Researcher: The target is the Os09g0297100 protein from Mesangiospermae: MTLGSSGAGSSVVVPRNFRLLEELERGEKGIGDGTVSYGMDDADDIYMRSWTGTIIGPHNSVHEGRIYQLKLFCDKDYPEKPPSVRFHSRINMSCVNHETGAVDSRKFGVLANWQREYTMETILTQLKKEMATPQNRKLVQPPEGTFF

The starting design is this minibinder: MELEEEDVRELLEQLEDGYTFEFSGPFGIIRISLSEKGRIRFRIVFPETGEEEELELPFTDPNSRRLQEQVRHFLRLFARYDRMLERNQ

In silico complex, binder last:
């Protein structure tokens, strides 16, 4: 059950640890067609800070069929502030720093205009969509299987 | 306390009557009360980590399936986090 869709017009503000548990359970059940996924790096991390995401590159792009691993770090101020996001798998795309793999919040709308109801799924889904935009879909890519 | 559908409805009815509830796991405590503004208040304390959290739900109707599901959801999450703390020992 998702919380925050209320007939009274107010959403429930969920504490950080419960919000992260909701996201963990969502990831465990599987998301959509499986082209984005994520999980916690250490199942016993009681602070639930360190996460790994995966994106399968979308059709109609040079990223198609490639598997991208990302790191997401949810600090103590999550979800009031976004996680930091960094590609581990090398990728050339406009919002990603080509030296470090960091997703530049100034160039990626979800992070630039963060709302507390956005999730790690929101981030990964929109990053996948960005790969297929005209700006990114034909960019020359580093060799598959290389890392930052 | 039992976490079945009937138990949550009865809990909500007793909250209307002014009762409060406390559930303890090995590491955490969750308290459920009705606030002065008539909202359901959960107070969650995990002494070992120093975490103290609070959330509130609108109190609509003890027979509301949505409200019952919301209450059950948070009690289940409390239990899951408490088990996570247990494994970390």
């Amino acid at each position: 059950m998702t919380l925050g869709s209320s007939g009274a017009g107010s959403s429930v503000v969920v504490p950080r640890n419960f919000r992260l548990l909701e996201e963990l359970e969502r990831g465990e059940k599987g998301i959509g067609d499986g082209t984005v996924s994520y999980g916690m790096d250490d199942a016993d991390d009681i602070y639930m800070r360190s996460w790994t995401g995966t994106i399968i590159g979308p059709h109609n792009s040079v990223h198609e069929g490639r598997i991208y691993q990302l790191k997401l770090f949810c600090d103590k101020d999550y979800p009031e502030k976004p996680p930091s996001v960094r590609f581990h798998s090398r990728i050339n795309m406009s919002c990603v720093n080509h030296e470090t793999g960091a997703v530049d919040s100034r160039k990626f709308g979800v992070l630039a205009n963060w709302q507390r109801e956005y999730t790690m799924e929101t981030i990964l889904t929109q990053l996948k969509k960005e790969m297929a935009t005209p700006q990114n879909r034909k960019l020359v890519q580093p060799p598959e299987g290389t890392f930052f | 306390m039992e976490l079945e559908e009937e138990d949550v409805r009865e809990l909500l009815e007793q909250l209307e009557d002014g009762y409060t509830f406390e559930f303890s796991g090995p590491f955490g405590i969750i308290r459920i009360s009705l606030s002065e503004k008539g909202r359901i208040r959960f107070r969650i304390v995990f002494p070992e980590t120093g975490e103290e959290e609070e959330l509130e739900l609108p109190f609509t109707d003890p027979n509301s399936r949505r409200l019952q599901e919301q209450v059950r959801h948070f009690l289940r999450l409390f239990a899951r986090y408490d088990r996570m703390l247990e494994r970390n020992q």

Modeller: All structures and binding changes here are computed, and none is confirmed by measurement.

Researcher: The first trial makes three binder edits, I44E, L57P and L77R. I44 rests against target F18, L57 against V12, and L77 against F18 and E22. Do they enhance predicted binding?

Modeller: No, they reduce it sharply, leaving no reliable bound structure. Charges beside target F18 or a proline in a strand could each be responsible. The starting design remains the working design.

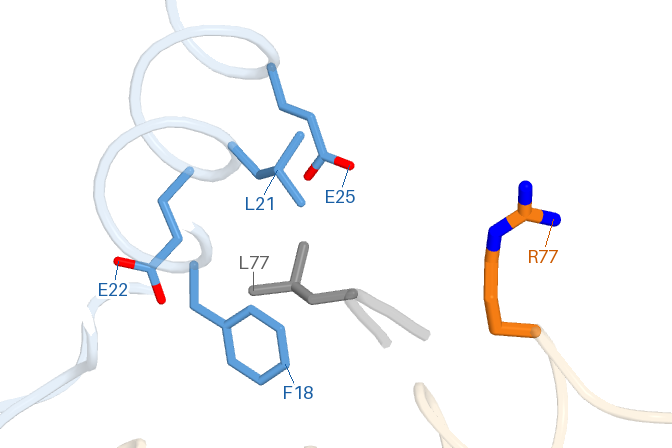
L77R overlaid on the earlier pose near target F18, L21, E22 and E25, with the old side chain gray, the new orange and target residues blue. Here and below, any dashes link polar atoms that lie close in one sampled model; the discussion ignores those that don't recur across predictions.

Researcher: E54, on the binder's fourth strand, only grazes target P15. Does E54I lose predicted affinity?

Modeller: No, affinity is preserved. Isoleucine merely brushes target V13, so this position probably contributes little. E54 stays.

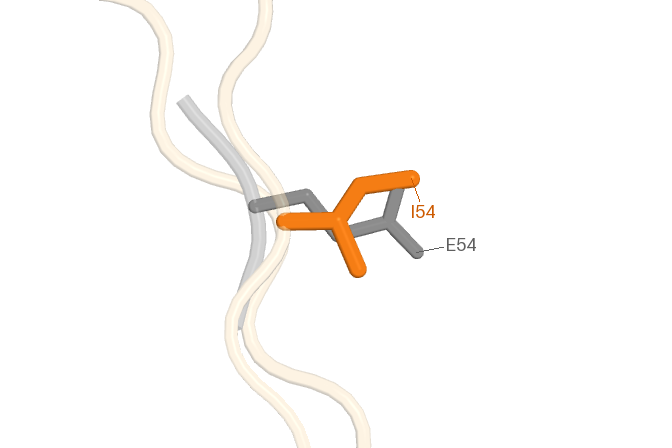
E54I, with no target residue close enough to draw.

Researcher: L77, in the binder's second helix, touches target F18 and E22. Does L77A alone tend to improve or spoil modelled binding?

Modeller: It spoils it badly, and no dependable complex emerges. Alanine is presumably too small to fill the space against F18. Leucine stays.

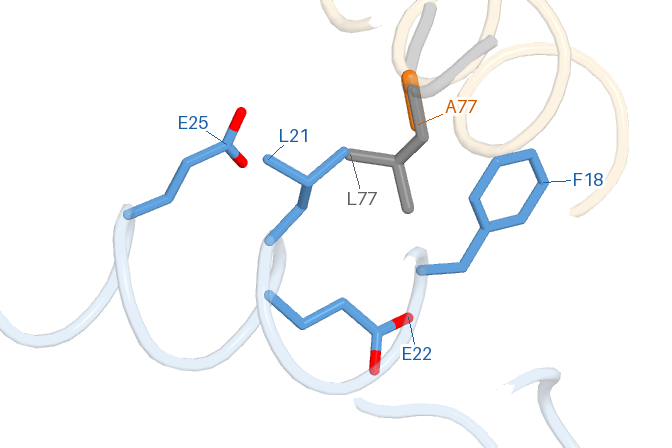
L77A overlaid on the earlier pose, near target F18, L21, E22 and E25.

Researcher: E56, on the fourth strand, just brushes target V12. Does E56Q strengthen predicted binding?

Modeller: No, it stays about the same. Glutamine is equally peripheral, suggesting this negative charge is dispensable. The working design is unchanged.

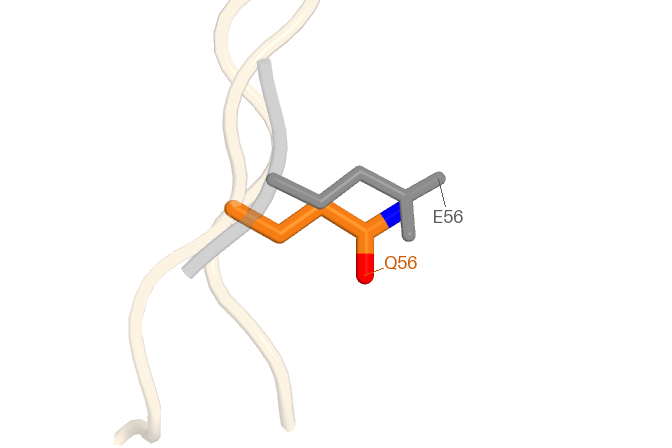
E56Q, with no target residue within drawing range.

Researcher: Q70, in the second helix, lies against target M1 and L3. What verdict would you give Q70Y?

Modeller: Unfavourable; predicted binding goes down. Tyrosine keeps L3 but loses M1, and contacts around target F18 rearrange. Equally ranked variants also lose M1, so the contacts don't settle why. Q70 stays.

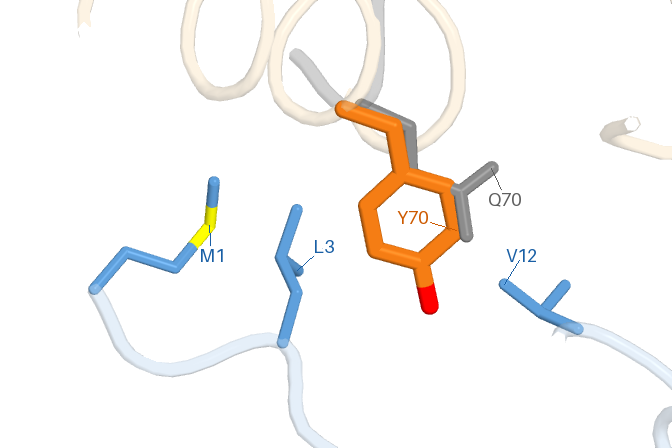
Q70Y beside target M1, L3 and V12.

Researcher: L57, on the fourth strand, touches target V12. Is L57M predicted to bind more strongly than the working design, or more weakly?

Modeller: Neither; it binds equivalently. Methionine reaches target L3 instead, while binder L55 takes over V12. These hydrophobic contacts seem able to trade partners. L57 is retained.

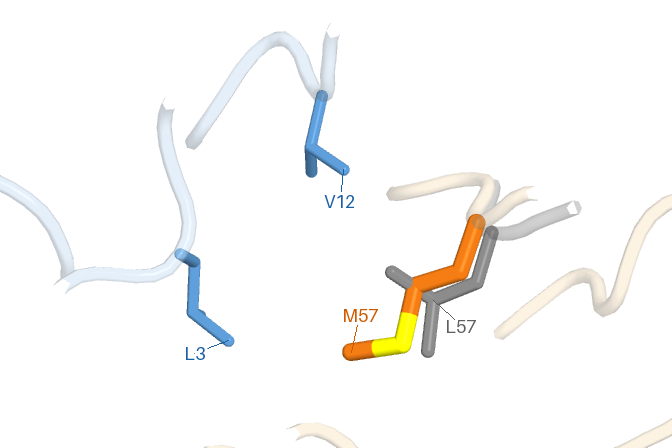
L57M beside target L3 and V12.

Researcher: M84, in the second helix, meets target I46 and M48. Does M84F enhance computed binding?

Modeller: No, it reduces it. Phenylalanine keeps both and adds target A43, D44 and D45, but binder Y81 loses its side-chain packing with I46. The rigid ring may crowd this acidic loop, so more contact need not help. Methionine stays.

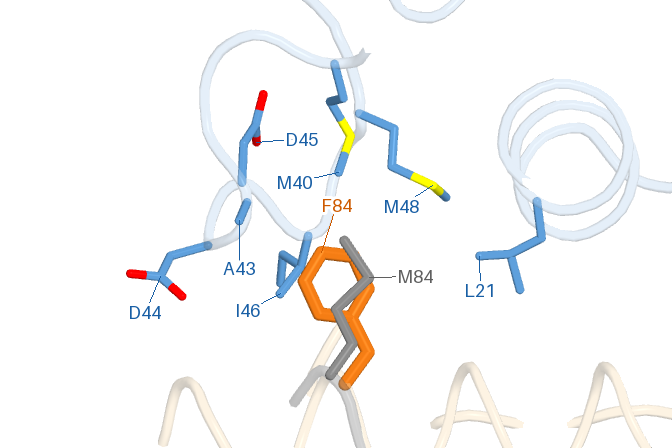
M84F among target A43, D44, D45, I46 and M48.

Researcher: Neighbouring L85 leans on target I46. Does L85M lose predicted affinity?

Modeller: No, affinity is preserved. Methionine also reaches I46, and apparently either hydrophobic chain serves. The edit isn't carried forward.

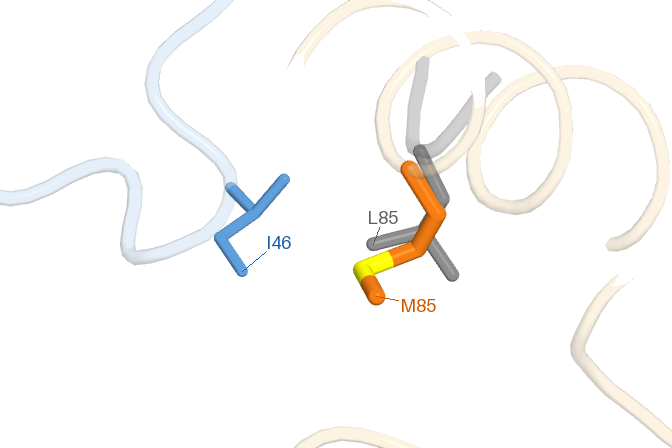
L85M next to target I46.

Researcher: R80, in the second helix, lies along target L21 and forms salt bridges with E25 and E28. Does R80P tend to improve or spoil modelled binding?

Modeller: It spoils it severely. Proline holds no lasting contact, and the binder settles differently, with its F27 meeting target L21, M40 and I46. Proline cannot form salt bridges and probably distorts the helix too. R80 stays.

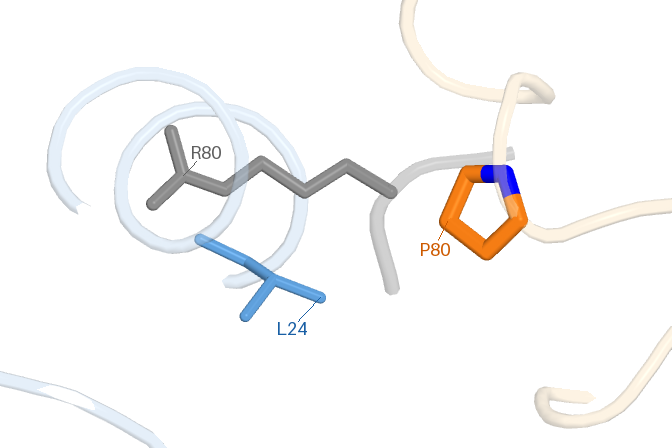
R80P near target L24, with the old binder overlaid on the new pose.

Researcher: F74, in the same helix, contacts target L3, V14 and F18. Does F74N strengthen predicted binding?

Modeller: No, it gets weaker. Asparagine retains only F18, and binder L57 loses target V12. A small polar side chain likely covers this hydrophobic patch poorly, so the edit is dropped.

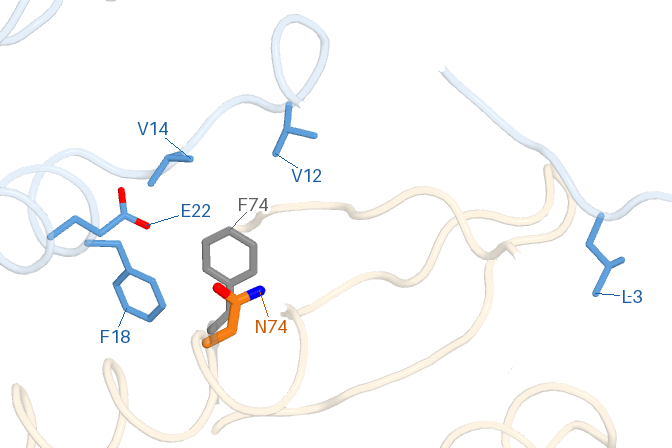
F74N facing target L3, V12, V14 and F18.

Researcher: E51, on the fourth strand, hydrogen-bonds to target N17. What's the verdict on E51Q?

Modeller: Neutral; computed binding is flat. Glutamine makes that bond too, so the charge seems unnecessary. The working design keeps E51.

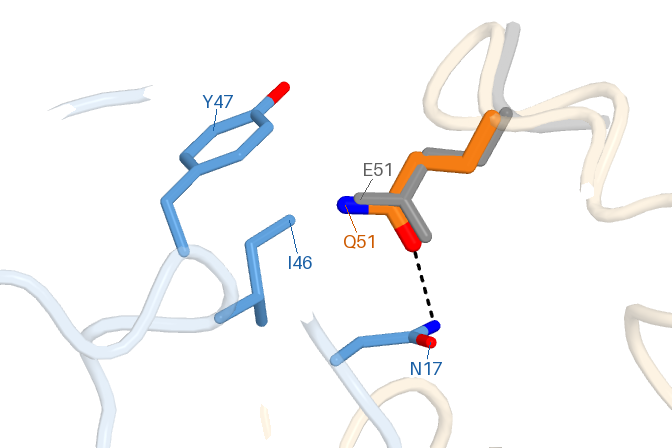
E51Q near target N17, I46 and Y47.

Researcher: Back at F74, which touches target L3, V14 and F18, is F74Y predicted to be stronger than the working design, or weaker?

Modeller: Stronger, and it becomes the working design. Tyrosine holds V14 and F18 but gives up L3. Keeping an aromatic ring plausibly preserves the coverage asparagine lacks, though the contacts don't explain the gain over phenylalanine.

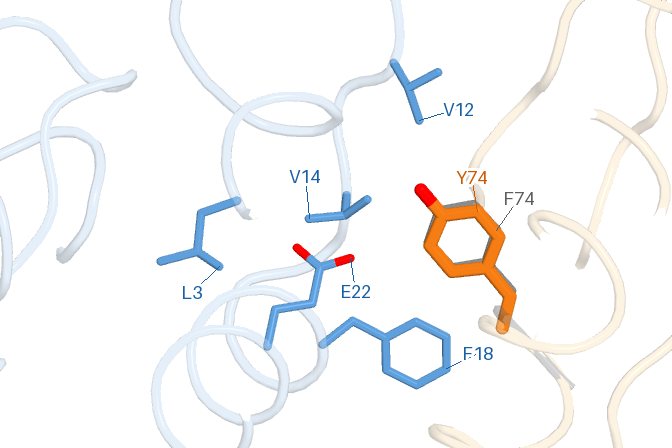
F74Y facing target L3, V12, V14 and F18.

Researcher: Next come E51Q, E56R and H73N together. E51 now only skims target N17, E56 skims V12, and H73, in the second helix, both presses against and hydrogen-bonds to E22. Do they enhance predicted binding?

Modeller: No, they reduce it greatly. Q51 and R56 stay marginal, while N73 keeps the hydrogen bond but loses the packing. That loss or the charge reversal at 56 may matter, but neither is isolated. None is kept.

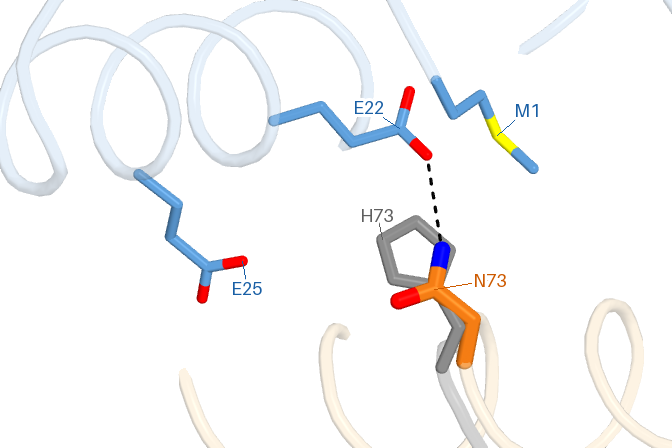
H73N near target M1, E22 and E25.

Researcher: Now E53I, Y81N and N88F. E53 touches target P15. Y81 contacts N17, L21, I46 and M48, and hydrogen-bonds to the I46 backbone. N88 touches I46 and hydrogen-bonds to the D44 backbone. Does this variant lose predicted affinity?

Modeller: Yes, a great deal. I53 keeps P15 and F88 keeps I46, but N81 reaches only L21, and both backbone bonds vanish. Losing tyrosine's broad coverage is a plausible cause, though the edits can't be separated. All are discarded.

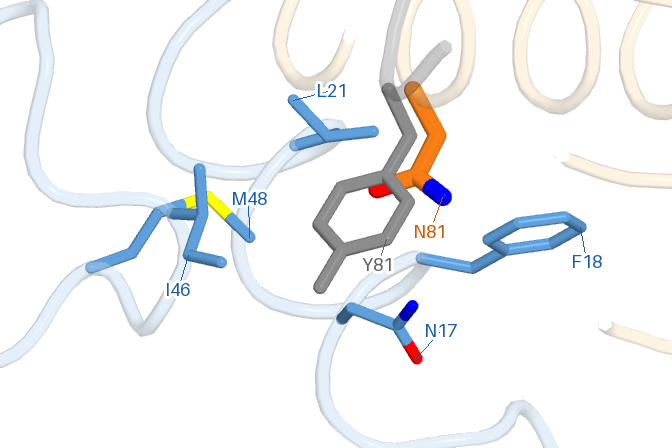
Y81N among target N17, F18, L21, I46 and M48.

Researcher: Consider T49I, E53D and E56D. T49, in a binder loop, has no persistent target contact, E53 touches target P15, and E56 grazes V12. Do they tend to improve or spoil modelled binding?

Modeller: They improve it, and all three enter the working design. I49 now meets target I46, while the aspartates keep the glutamates' contacts. Extra hydrophobic cover for I46 is a reasonable explanation, but no edit can be credited alone.

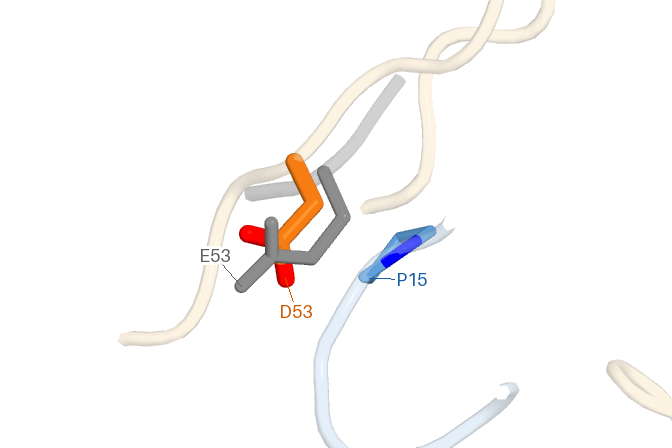
E53D beside target P15.

Researcher: L77 now touches target F18, L21 and E22. Does L77M strengthen predicted binding?

Modeller: No, it stays about the same. Methionine loses E22 but keeps F18 and L21, suggesting that hydrophobic bulk is what counts here. Leucine remains.

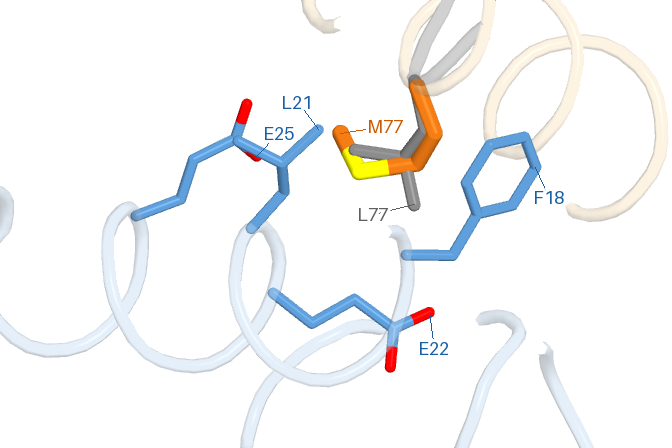
L77M near target F18, L21, E22 and E25.

Researcher: What verdict would you give E54K, L57F and L77Q together? E54 brushes target V13 and P15, L57 touches V12, and L77 meets F18, L21 and E22.

Modeller: Strongly unfavourable; predicted binding falls. K54 grazes V13, F57 keeps V12, and Q77 retains only F18. Binder I49 also loses target I46, and binder R76 its salt bridge to E25. A polar residue at 77 is a likely culprit, given the other trials there, but it isn't isolated. The working design stands.

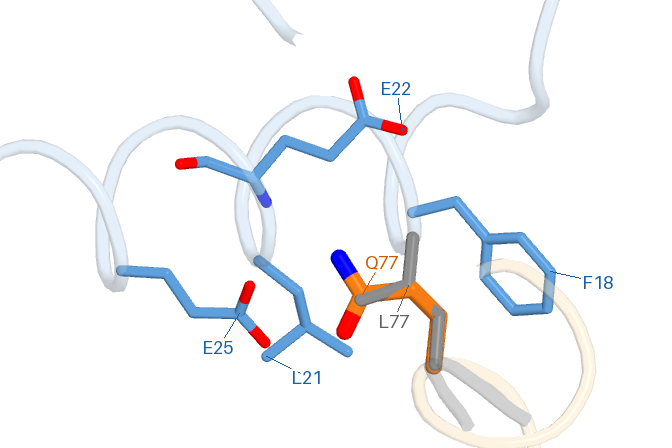
L77Q near target F18, L21, E22 and E25.

Researcher: Which design is best overall?

Modeller: The one carrying T49I, E53D, E56D and F74Y, which is predicted to bind far better than the start, with a confidently modelled interface: MELEEEDVRELLEQLEDGYTFEFSGPFGIIRISLSEKGRIRFRIVFPEIGEEDELDLPFTDPNSRRLQEQVRHYLRLFARYDRMLERNQ

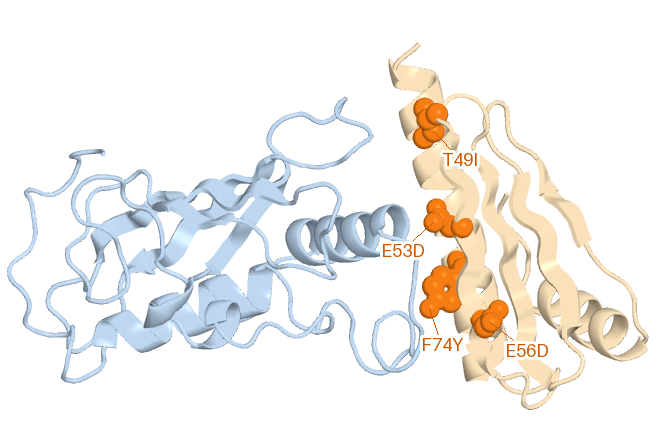
The final complex, with the target pale blue, the binder pale orange and side chains that differ from the start as orange spheres.

Researcher: What does this target want from a binder?

Modeller: The predictions favour hydrophobic cover for target V14, F18 and L21, mainly from the binder's second helix. That means leucine or methionine at 77 and an aromatic at 74, preferably tyrosine, alongside I44 and L55 from the strands.

On the target's acidic helix, the favoured design places H73 against E22, R76 against E25, and R80 against E25 and E28. Around target I46 it uses I49, methionine at 84 and leucine at 85, with Y81 and N88 hydrogen-bonding to the loop's backbone. Several of these are never edited alone, so their individual worth is uncertain.

Binder positions 51, 54, 56, 57 and 85 tolerate the single edits tried. The predictions disfavour alanine, and probably polar or charged residues, at 77, as well as asparagine at 74, proline at 80, tyrosine at 70 and phenylalanine at 84.